User: The target is an antibiotic biosynthesis monooxygenase from Actinomycetota.

Target sequence: MLQDRRSTLMARPGLVIQFKTKPDTAEQFNDILVRALEHVEAEAGTRPWLTLRAEQDPTVFFLVDLFDDEDARNAHLGGAAAELILGTGGDLLAEAPTPVPTTLVAGKAV

Starting nanobody, numbered sequentially: DVQLQESGGGLVQAGGSLRLSCAASGSIDSMLLVGWWRQAPGKEREFVARIIRGKKIKLADSVKGRFTISIDSAENTLALQMNRLKPEDTAVYYCFAIGLGSYWGQGTQVTVSS

Predicted structure:
């Protein structure tokens, strides 16, 4: 019943999401992502959770996160951070967001 | 993989009503977000309405008071009731959902004549 630690780490689910804001709402969206961190801190199985802003297009943001398992990913999607980002944050977007479910291939400090 | 299919579009006179429906292959109630976007000729696709977790509703200011979004759990469909339609509402209407990924329907044409 014990899994290889390497196999367990390699099986970790994640999400990658791109956001594109309207030209005049990028700073508000940035603030929404900063606010969402408080809710993510309460999610024991969400680690890491990273939000990134593109340097050459400040209206483009990326969210990259990993979860301990599928249950943790589902809990995150049902949680307050996801609701804040897609609710209030979603109103600031020019395009519908594009979440991509992933599986960890390799990582450092994760 | 979730497949979405819209229906209910058509031609209607200004002031009239239409009801759009979106059938899903997966459970709509389990989606984080379900909603509608529209695209008029020569314009970018724009937000119309959405429901988060089957409960939190938001409508675009341009349709507030005229459109209603709802989920029919028994039929597993998302609906958009469109009342007091205006020529400016003419567009292709797309059903949209977010779960583990994002999913789009193929769209249904709504044309509002003067």
């Amino acid at each position: 019943m014990l899994q290889d630690r390497r196999s367990t780490l390699m099986a970790r689910p994640g999400l990658v999401i791109q956001f594109k804001t309207k030209p005049d709402t990028a700073e508000q969206f940035n603030d929404i992502l900063v606010r969402a961190l408080e809710h993510v801190e309460a999610e024991a199985g969400t680690r890491p959770w990273l939000t990134l802003r593109a340097e050459q297009d400040p209206t483009v943001f990326f969210l990259v996160d990993l979860f301990d398992d599928e249950d943790a990913r589902n809990a995150h999607l049902g949680g307050a951070a996801a609701e804040l980002i897609l609710g209030t944050g979603g109103d600031l977007l020019a395009e519908a967001p594009t979440p991509v479910p992933t599986t960890l291939v390799a990582g450092k400090a994760v | 993989d979730v497949q979405l299919q819209e229906s209910g579009g058509g031609l209607v006179q200004a002031g009239g009503s239409l009801r759009l429906s979106c059938a899903a292959s997966g459970s709509i109630d389990s989606m984080l977000l379900v909603g509608w976007w529209r695209q008029a000729p020569g314009k970018e696709r724009e937000f119309v309405a959405r429901i988060i977790r089957g409960k939190k509703i938001k409508l675009a200011d341009s349709v507030k008071g005229r459109f209603t979004i709802s989920i029919d759990s028994a039929e597993n469909t998302l609906a958009l009731q469109m009342n007091r339609l205006k020529p400016e509402d003419t567009a292709v209407y797309y059903c949209f959902a977010i779960g583990l990924g994002s999913y789009w329907g193929q769209g249904t044409q709504v044309t509002v004549s003067s």

All structures and effects on binding are computed rather than measured.

The first trial changes binder leucine 32 to alanine, in CDR1, where the leucine rests against target Leu86. Is this predicted to weaken or strengthen binding?

Advisor: Neither; predicted binding is steady, so the starting design remains the reference. Ala32 only grazes target Leu77 and Leu86, and contacts gained elsewhere may offset those lost.

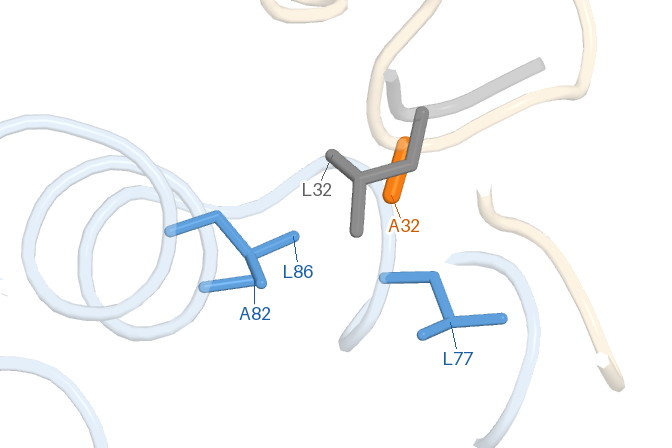
Leucine 32 (gray) to alanine (orange), with target Leu77, Ala82 and Leu86 (blue). Only one of the repeated predictions is pictured each time, with dashes for its possible hydrogen bonds; the text counts only contacts that most of the models share.

User: Binder Gly54, in CDR2, has no lasting target contact. Is glycine 54 to serine predicted to be deleterious to binding?

Advisor: No, it is predicted to be advantageous, and this variant becomes the reference. Ser54 hydrogen-bonds to target Glu83, probably anchoring the loop to that helix.

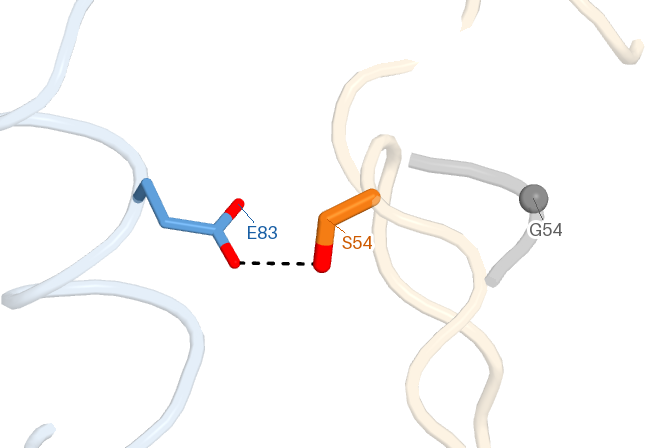
Glycine 54 to serine, overlaid beside target Glu83.

User: Binder Leu100, in CDR3, lies against target Arg73. With leucine 100 to glutamate, is predicted binding stronger or weaker?

Advisor: Much weaker in the prediction. No reliable binding arrangement emerges, so contacts cannot explain the loss.

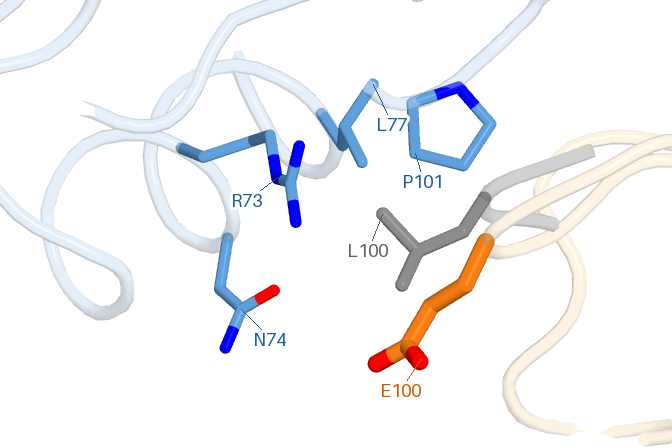
Leucine 100 to glutamate, superimposed on the reference pose near target Arg73 and Pro101.

User: Binder Leu32 now touches target Leu77 and Leu86. With leucine 32 to phenylalanine, would the modelled complex be more or less stable?

Advisor: Far less stable, as modelled. The ring reaches target Leu77, Ala82, Glu83 and Leu86, yet the extra contacts do not help. It may be too bulky to sit comfortably there.

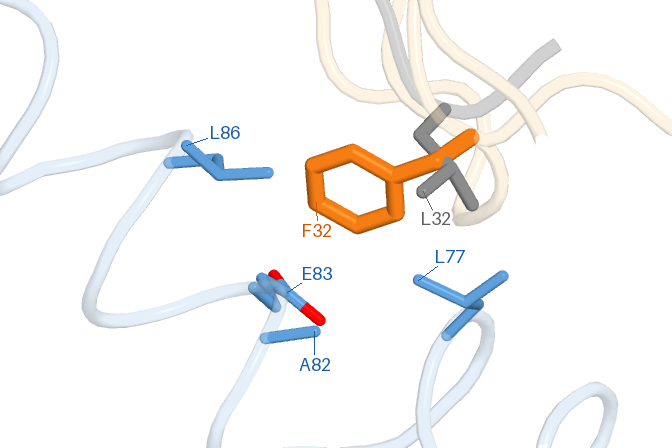
Leucine 32 to phenylalanine, with target Leu77, Ala82, Glu83 and Leu86.

User: Binder Leu33, in CDR1, just brushes target Leu86. Is the leucine 33 to glutamine variant predicted to bind more strongly?

Advisor: No, it is predicted to bind more weakly. Gln33 keeps the same faint contact, but a polar amide may be a poorer neighbour for the target's leucine.

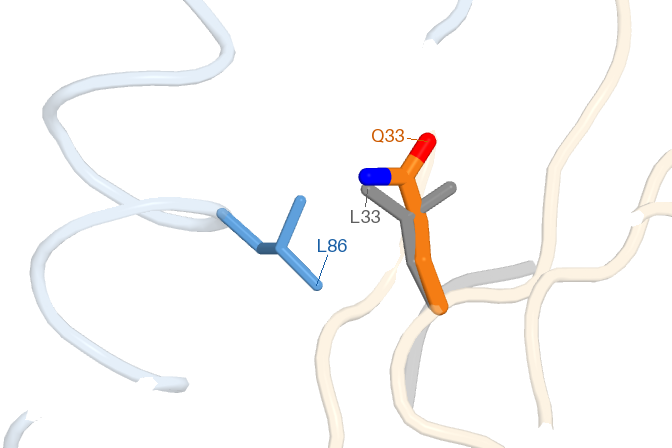
Leucine 33 to glutamine, with target Leu86.

User: This trial combines leucine 32 to isoleucine, glycine 99 to histidine and serine 102 to aspartate. Binder Leu32 meets target Leu77 and Leu86; in CDR3, Gly99 grazes target Leu77, and Ser102 skims target Pro97, Thr98 and Pro99. Does the combination weaken or strengthen predicted binding?

Advisor: It greatly weakens predicted binding. The binder cannot be placed with confidence, and no single substitution can be blamed.

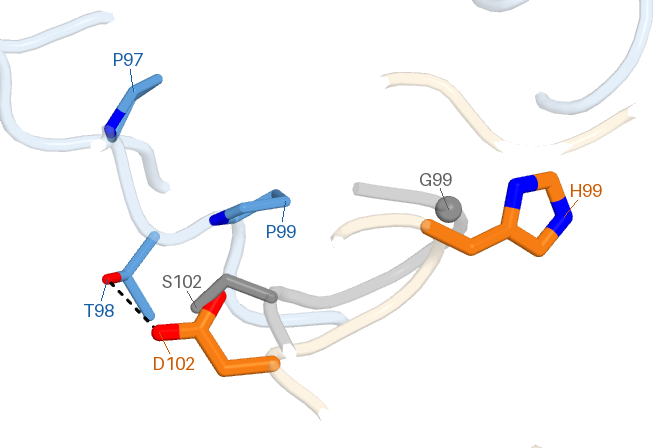
Serine 102 to aspartate and glycine 99 to histidine, with target Pro97, Thr98 and Pro99.

User: Is serine 102 to arginine, at that light contact with the target's Pro97 to Pro99 loop, expected to be deleterious?

Advisor: Yes, it is predicted to be severely deleterious. Arg102 hydrogen-bonds to target Thr98 and the Ala96 backbone, but binder Trp37 loses target Glu95 and Ala96, and binder Trp104 also loses Ala96. The long side chain may pry these framework tryptophans off the loop.

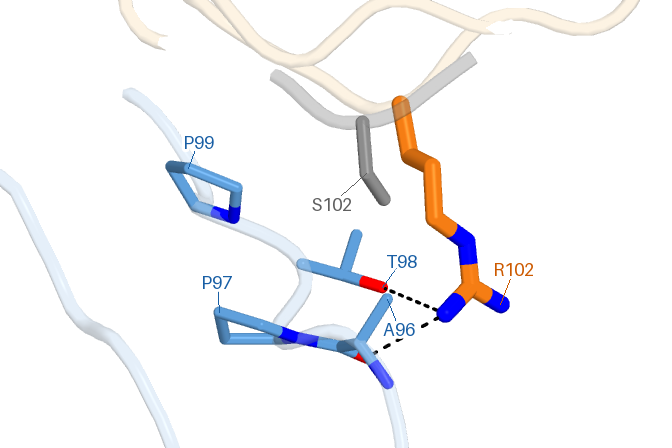
Serine 102 to arginine, with target Ala96 through Pro99.

User: With serine 102 to isoleucine, beside the same target loop, is predicted binding stronger or weaker?

Advisor: Predicted binding is much weaker, with no dependable structure to inspect. Taken with arginine, this suggests little room for bulk here.

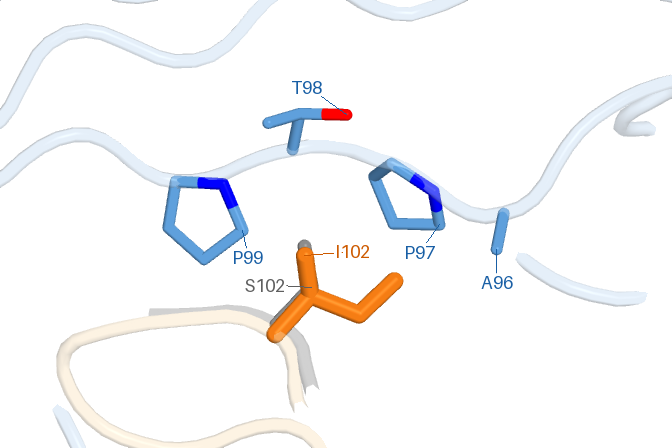
Serine 102 to isoleucine, with target Ala96 through Pro99.

User: Consider leucine 100 to valine, glycine 101 to alanine and serine 102 to glutamate. Binder Leu100 touches target Arg73, Gly101 grazes target Pro99 and Pro101, and Ser102 skims the same loop. Would the modelled complex be more or less stable?

Advisor: Far less stable in the model, and its geometry is uncertain. Enlarging binder residue 102 may contribute, but the three effects cannot be separated.

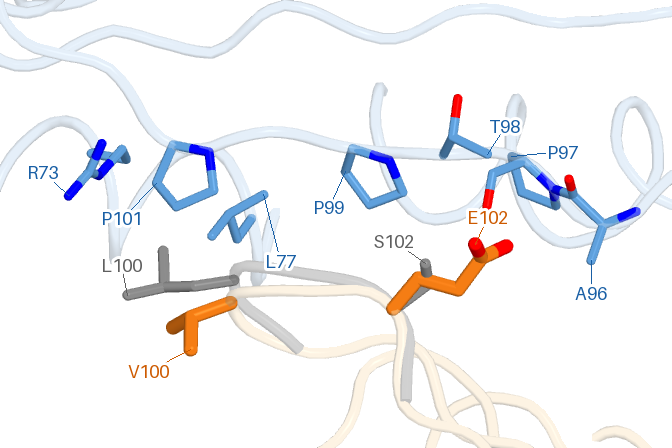
Leucine 100 to valine and serine 102 to glutamate, superimposed on the reference pose near target Arg73, Pro99 and Pro101.

User: Binder Gly99 makes only glancing contact with target Leu77. Is the glycine 99 to asparagine variant predicted to bind more strongly?

Advisor: Yes, it is predicted to bind more strongly, and it becomes the reference. Asn99 still hardly meets Leu77, but binder Leu100 now reaches target Pro101, and binder Ser102 settles against target Pro99. The benefit may be indirect, with the loss of a flexible glycine steadying CDR3.

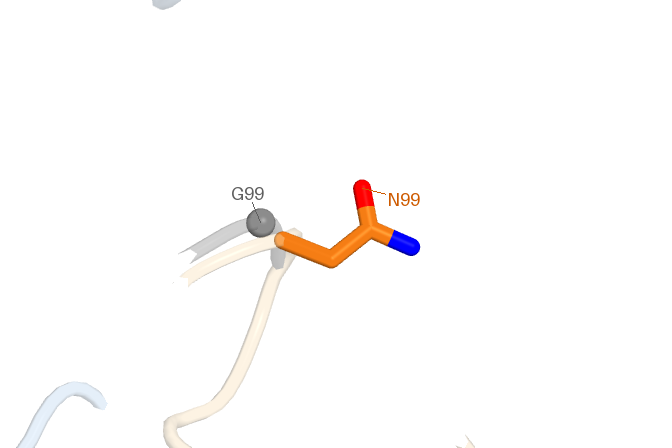
Glycine 99 to asparagine, with no target residue near enough to draw.

User: Binder Leu100 now touches both Arg73 and Pro101 of the target. Does leucine 100 to glutamate weaken or strengthen predicted binding in this reference?

Advisor: It weakens predicted binding. Glu100 keeps target Pro101 but loses Arg73, forming no salt bridge despite the opposite charges. Lost packing, including binder Ser102 against target Pro99, is a plausible cause.

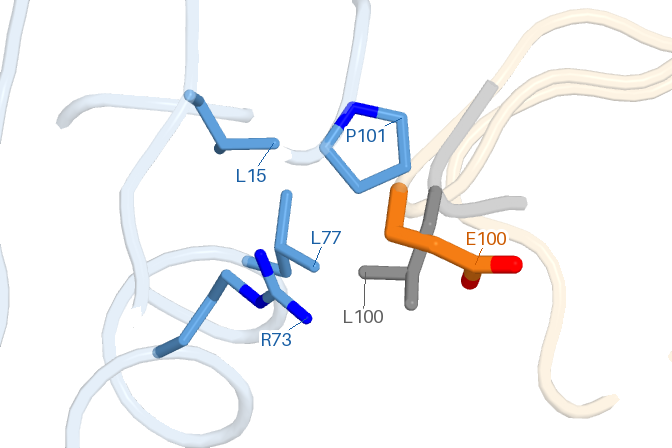
Leucine 100 to glutamate, with target Arg73, Leu77 and Pro101.

User: This trial joins leucine 32 to alanine, arginine 53 to asparagine and serine 54 to glycine. Binder Leu32 contacts target Leu77 and Leu86, Arg53 brushes target Leu77 and Gly78, and Ser54 bonds to target Glu83. Is the set predicted to be deleterious?

Advisor: Yes, deleterious to predicted binding. Asn53 rests on target Gly78, but Ala32 only grazes the two leucines and Gly54 loses the hydrogen bond. That lost bond is a likely contributor, given serine's earlier benefit.

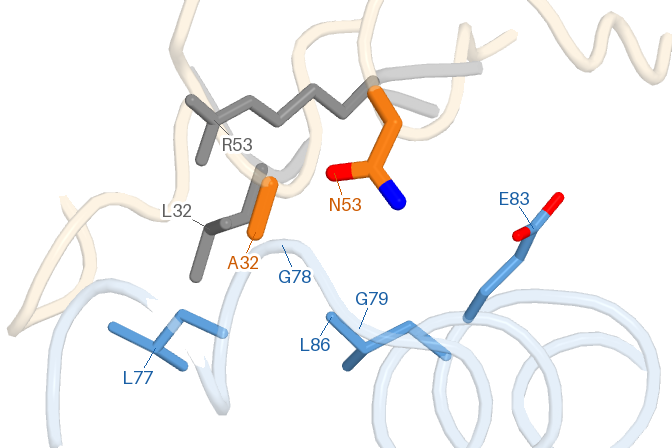
Arginine 53 to asparagine and leucine 32 to alanine, with target Leu77, Gly78 and Leu86.

User: Now take leucine 32 to alanine, isoleucine 52 to leucine and leucine 100 to glutamate. Binder Leu32 meets target Leu77 and Leu86, Ile52 in CDR2 meets target Gly87, and Leu100 meets target Arg73 and Pro101. Is predicted binding stronger or weaker?

Advisor: Stronger in the prediction, so all three enter the reference. Leu52 spans target Glu83, Leu86 and Gly87, while Ala32 and Glu100 touch less than their predecessors. Binder Lys58 gains a salt bridge to target Asp91, and binder Ile98 reaches target Leu86. Leu52 may fit the helix better beside a small residue 32, but no trial tests it alone.

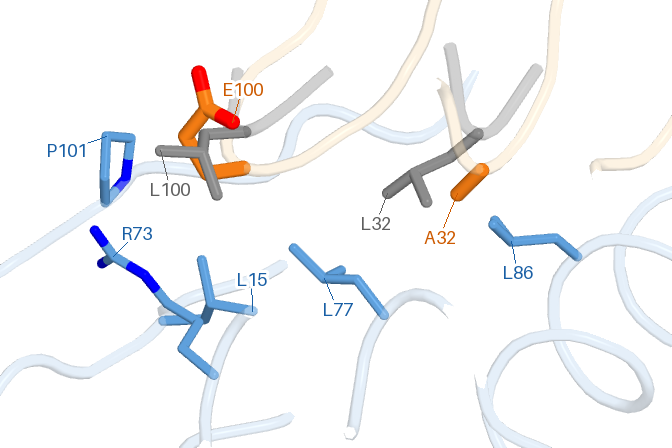
Leucine 100 to glutamate and leucine 32 to alanine, with target Arg73, Leu77, Leu86 and Pro101.

User: Consider arginine 50 to leucine, serine 54 to isoleucine and glutamate 100 to lysine. Binder Arg50, in CDR2, forms a salt bridge with target Asp91, Ser54 bonds to target Glu83, and Glu100 touches target Pro101. Would the modelled complex be more or less stable?

Advisor: Far less stable, as modelled, with no trustworthy placement of the binder. Removing two polar partners of the target's acidic residues could explain it, though the lysine may also matter.

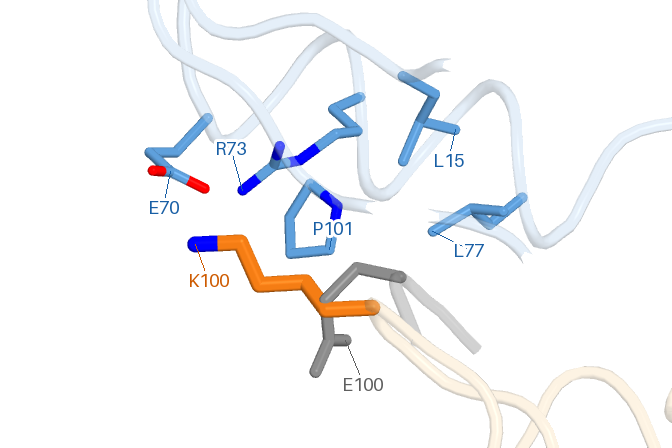
Glutamate 100 to lysine, superimposed on the reference pose near target Glu70, Arg73 and Pro101.

User: Binder Glu100 rests on target Pro101. Is the glutamate 100 to phenylalanine variant predicted to bind more strongly?

Advisor: No, it is predicted to bind more weakly. Phe100 keeps that contact and adds target Arg73, Asn74 and Leu77, so the contacts do not explain the decline.

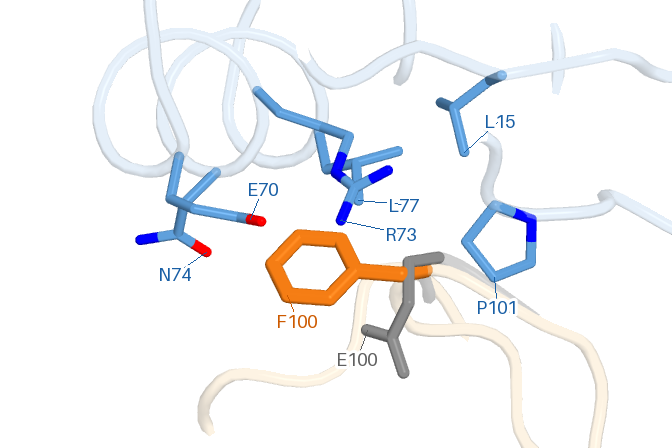
Glutamate 100 to phenylalanine, with target Arg73, Asn74, Leu77 and Pro101.

User: Binder Gly101 lightly touches target Pro99 and Pro101. Does glycine 101 to phenylalanine weaken or strengthen predicted binding?

Advisor: Neither; predicted binding is steady, and the reference stays. Phe101 lies against target Pro101, and binder Ser102 hydrogen-bonds to the backbone of target Pro97. The ring seems to be accommodated without net benefit.

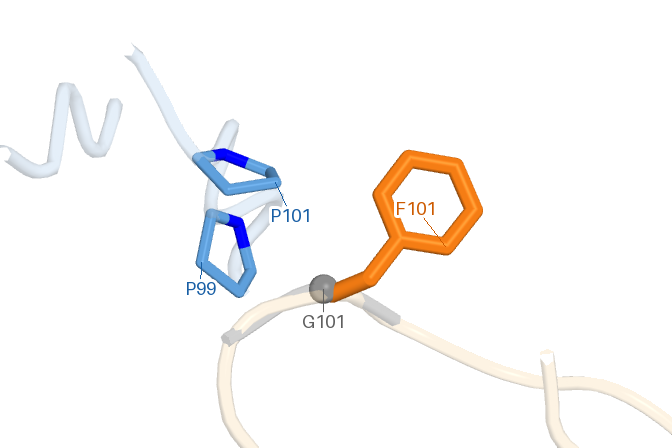
Glycine 101 to phenylalanine, with target Pro99 and Pro101.

User: Which design is best overall, and what does this target want from a binder?

Advisor: The best design is: DVQLQESGGGLVQAGGSLRLSCAASGSIDSMALVGWWRQAPGKEREFVARILRSKKIKLADSVKGRFTISIDSAENTLALQMNRLKPEDTAVYYCFAINEGSYWGQGTQVTVSS

It carries Ala32, Leu52, Ser54, Asn99 and Glu100, and is predicted to bind far better than the starting nanobody, with a confidently modelled interface.

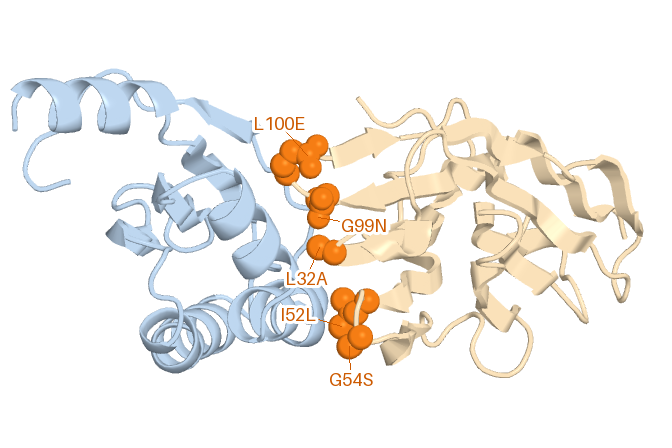
The whole complex, with the target pale blue, the binder pale orange and the substituted side chains as orange spheres.

The predictions favor a hydrophobic centre with polar partners for the target's acidic residues. Binder Leu33, Leu52 and Ile98 gather around target Leu86. Target Glu83 takes a hydrogen bond from binder Ser54 and a salt bridge from Lys56, while target Asp91 pairs with binder Arg50 and Lys58. The binder's aromatic Trp37, Phe96 and Trp104 cover target Ala96.

In CDR3, they favor asparagine over glycine at 99 and a small serine at 102, while 101 tolerates a ring. Position 100 depends on context: glutamate is unfavorable as a lone replacement for leucine, yet belongs to the best combination.

They disfavor phenylalanine at binder positions 32 and 100, glutamine at 33, bulk at 102 and, less certainly, hydrophobic replacements at 50 and 54. Touching more of this target does not by itself improve predicted binding.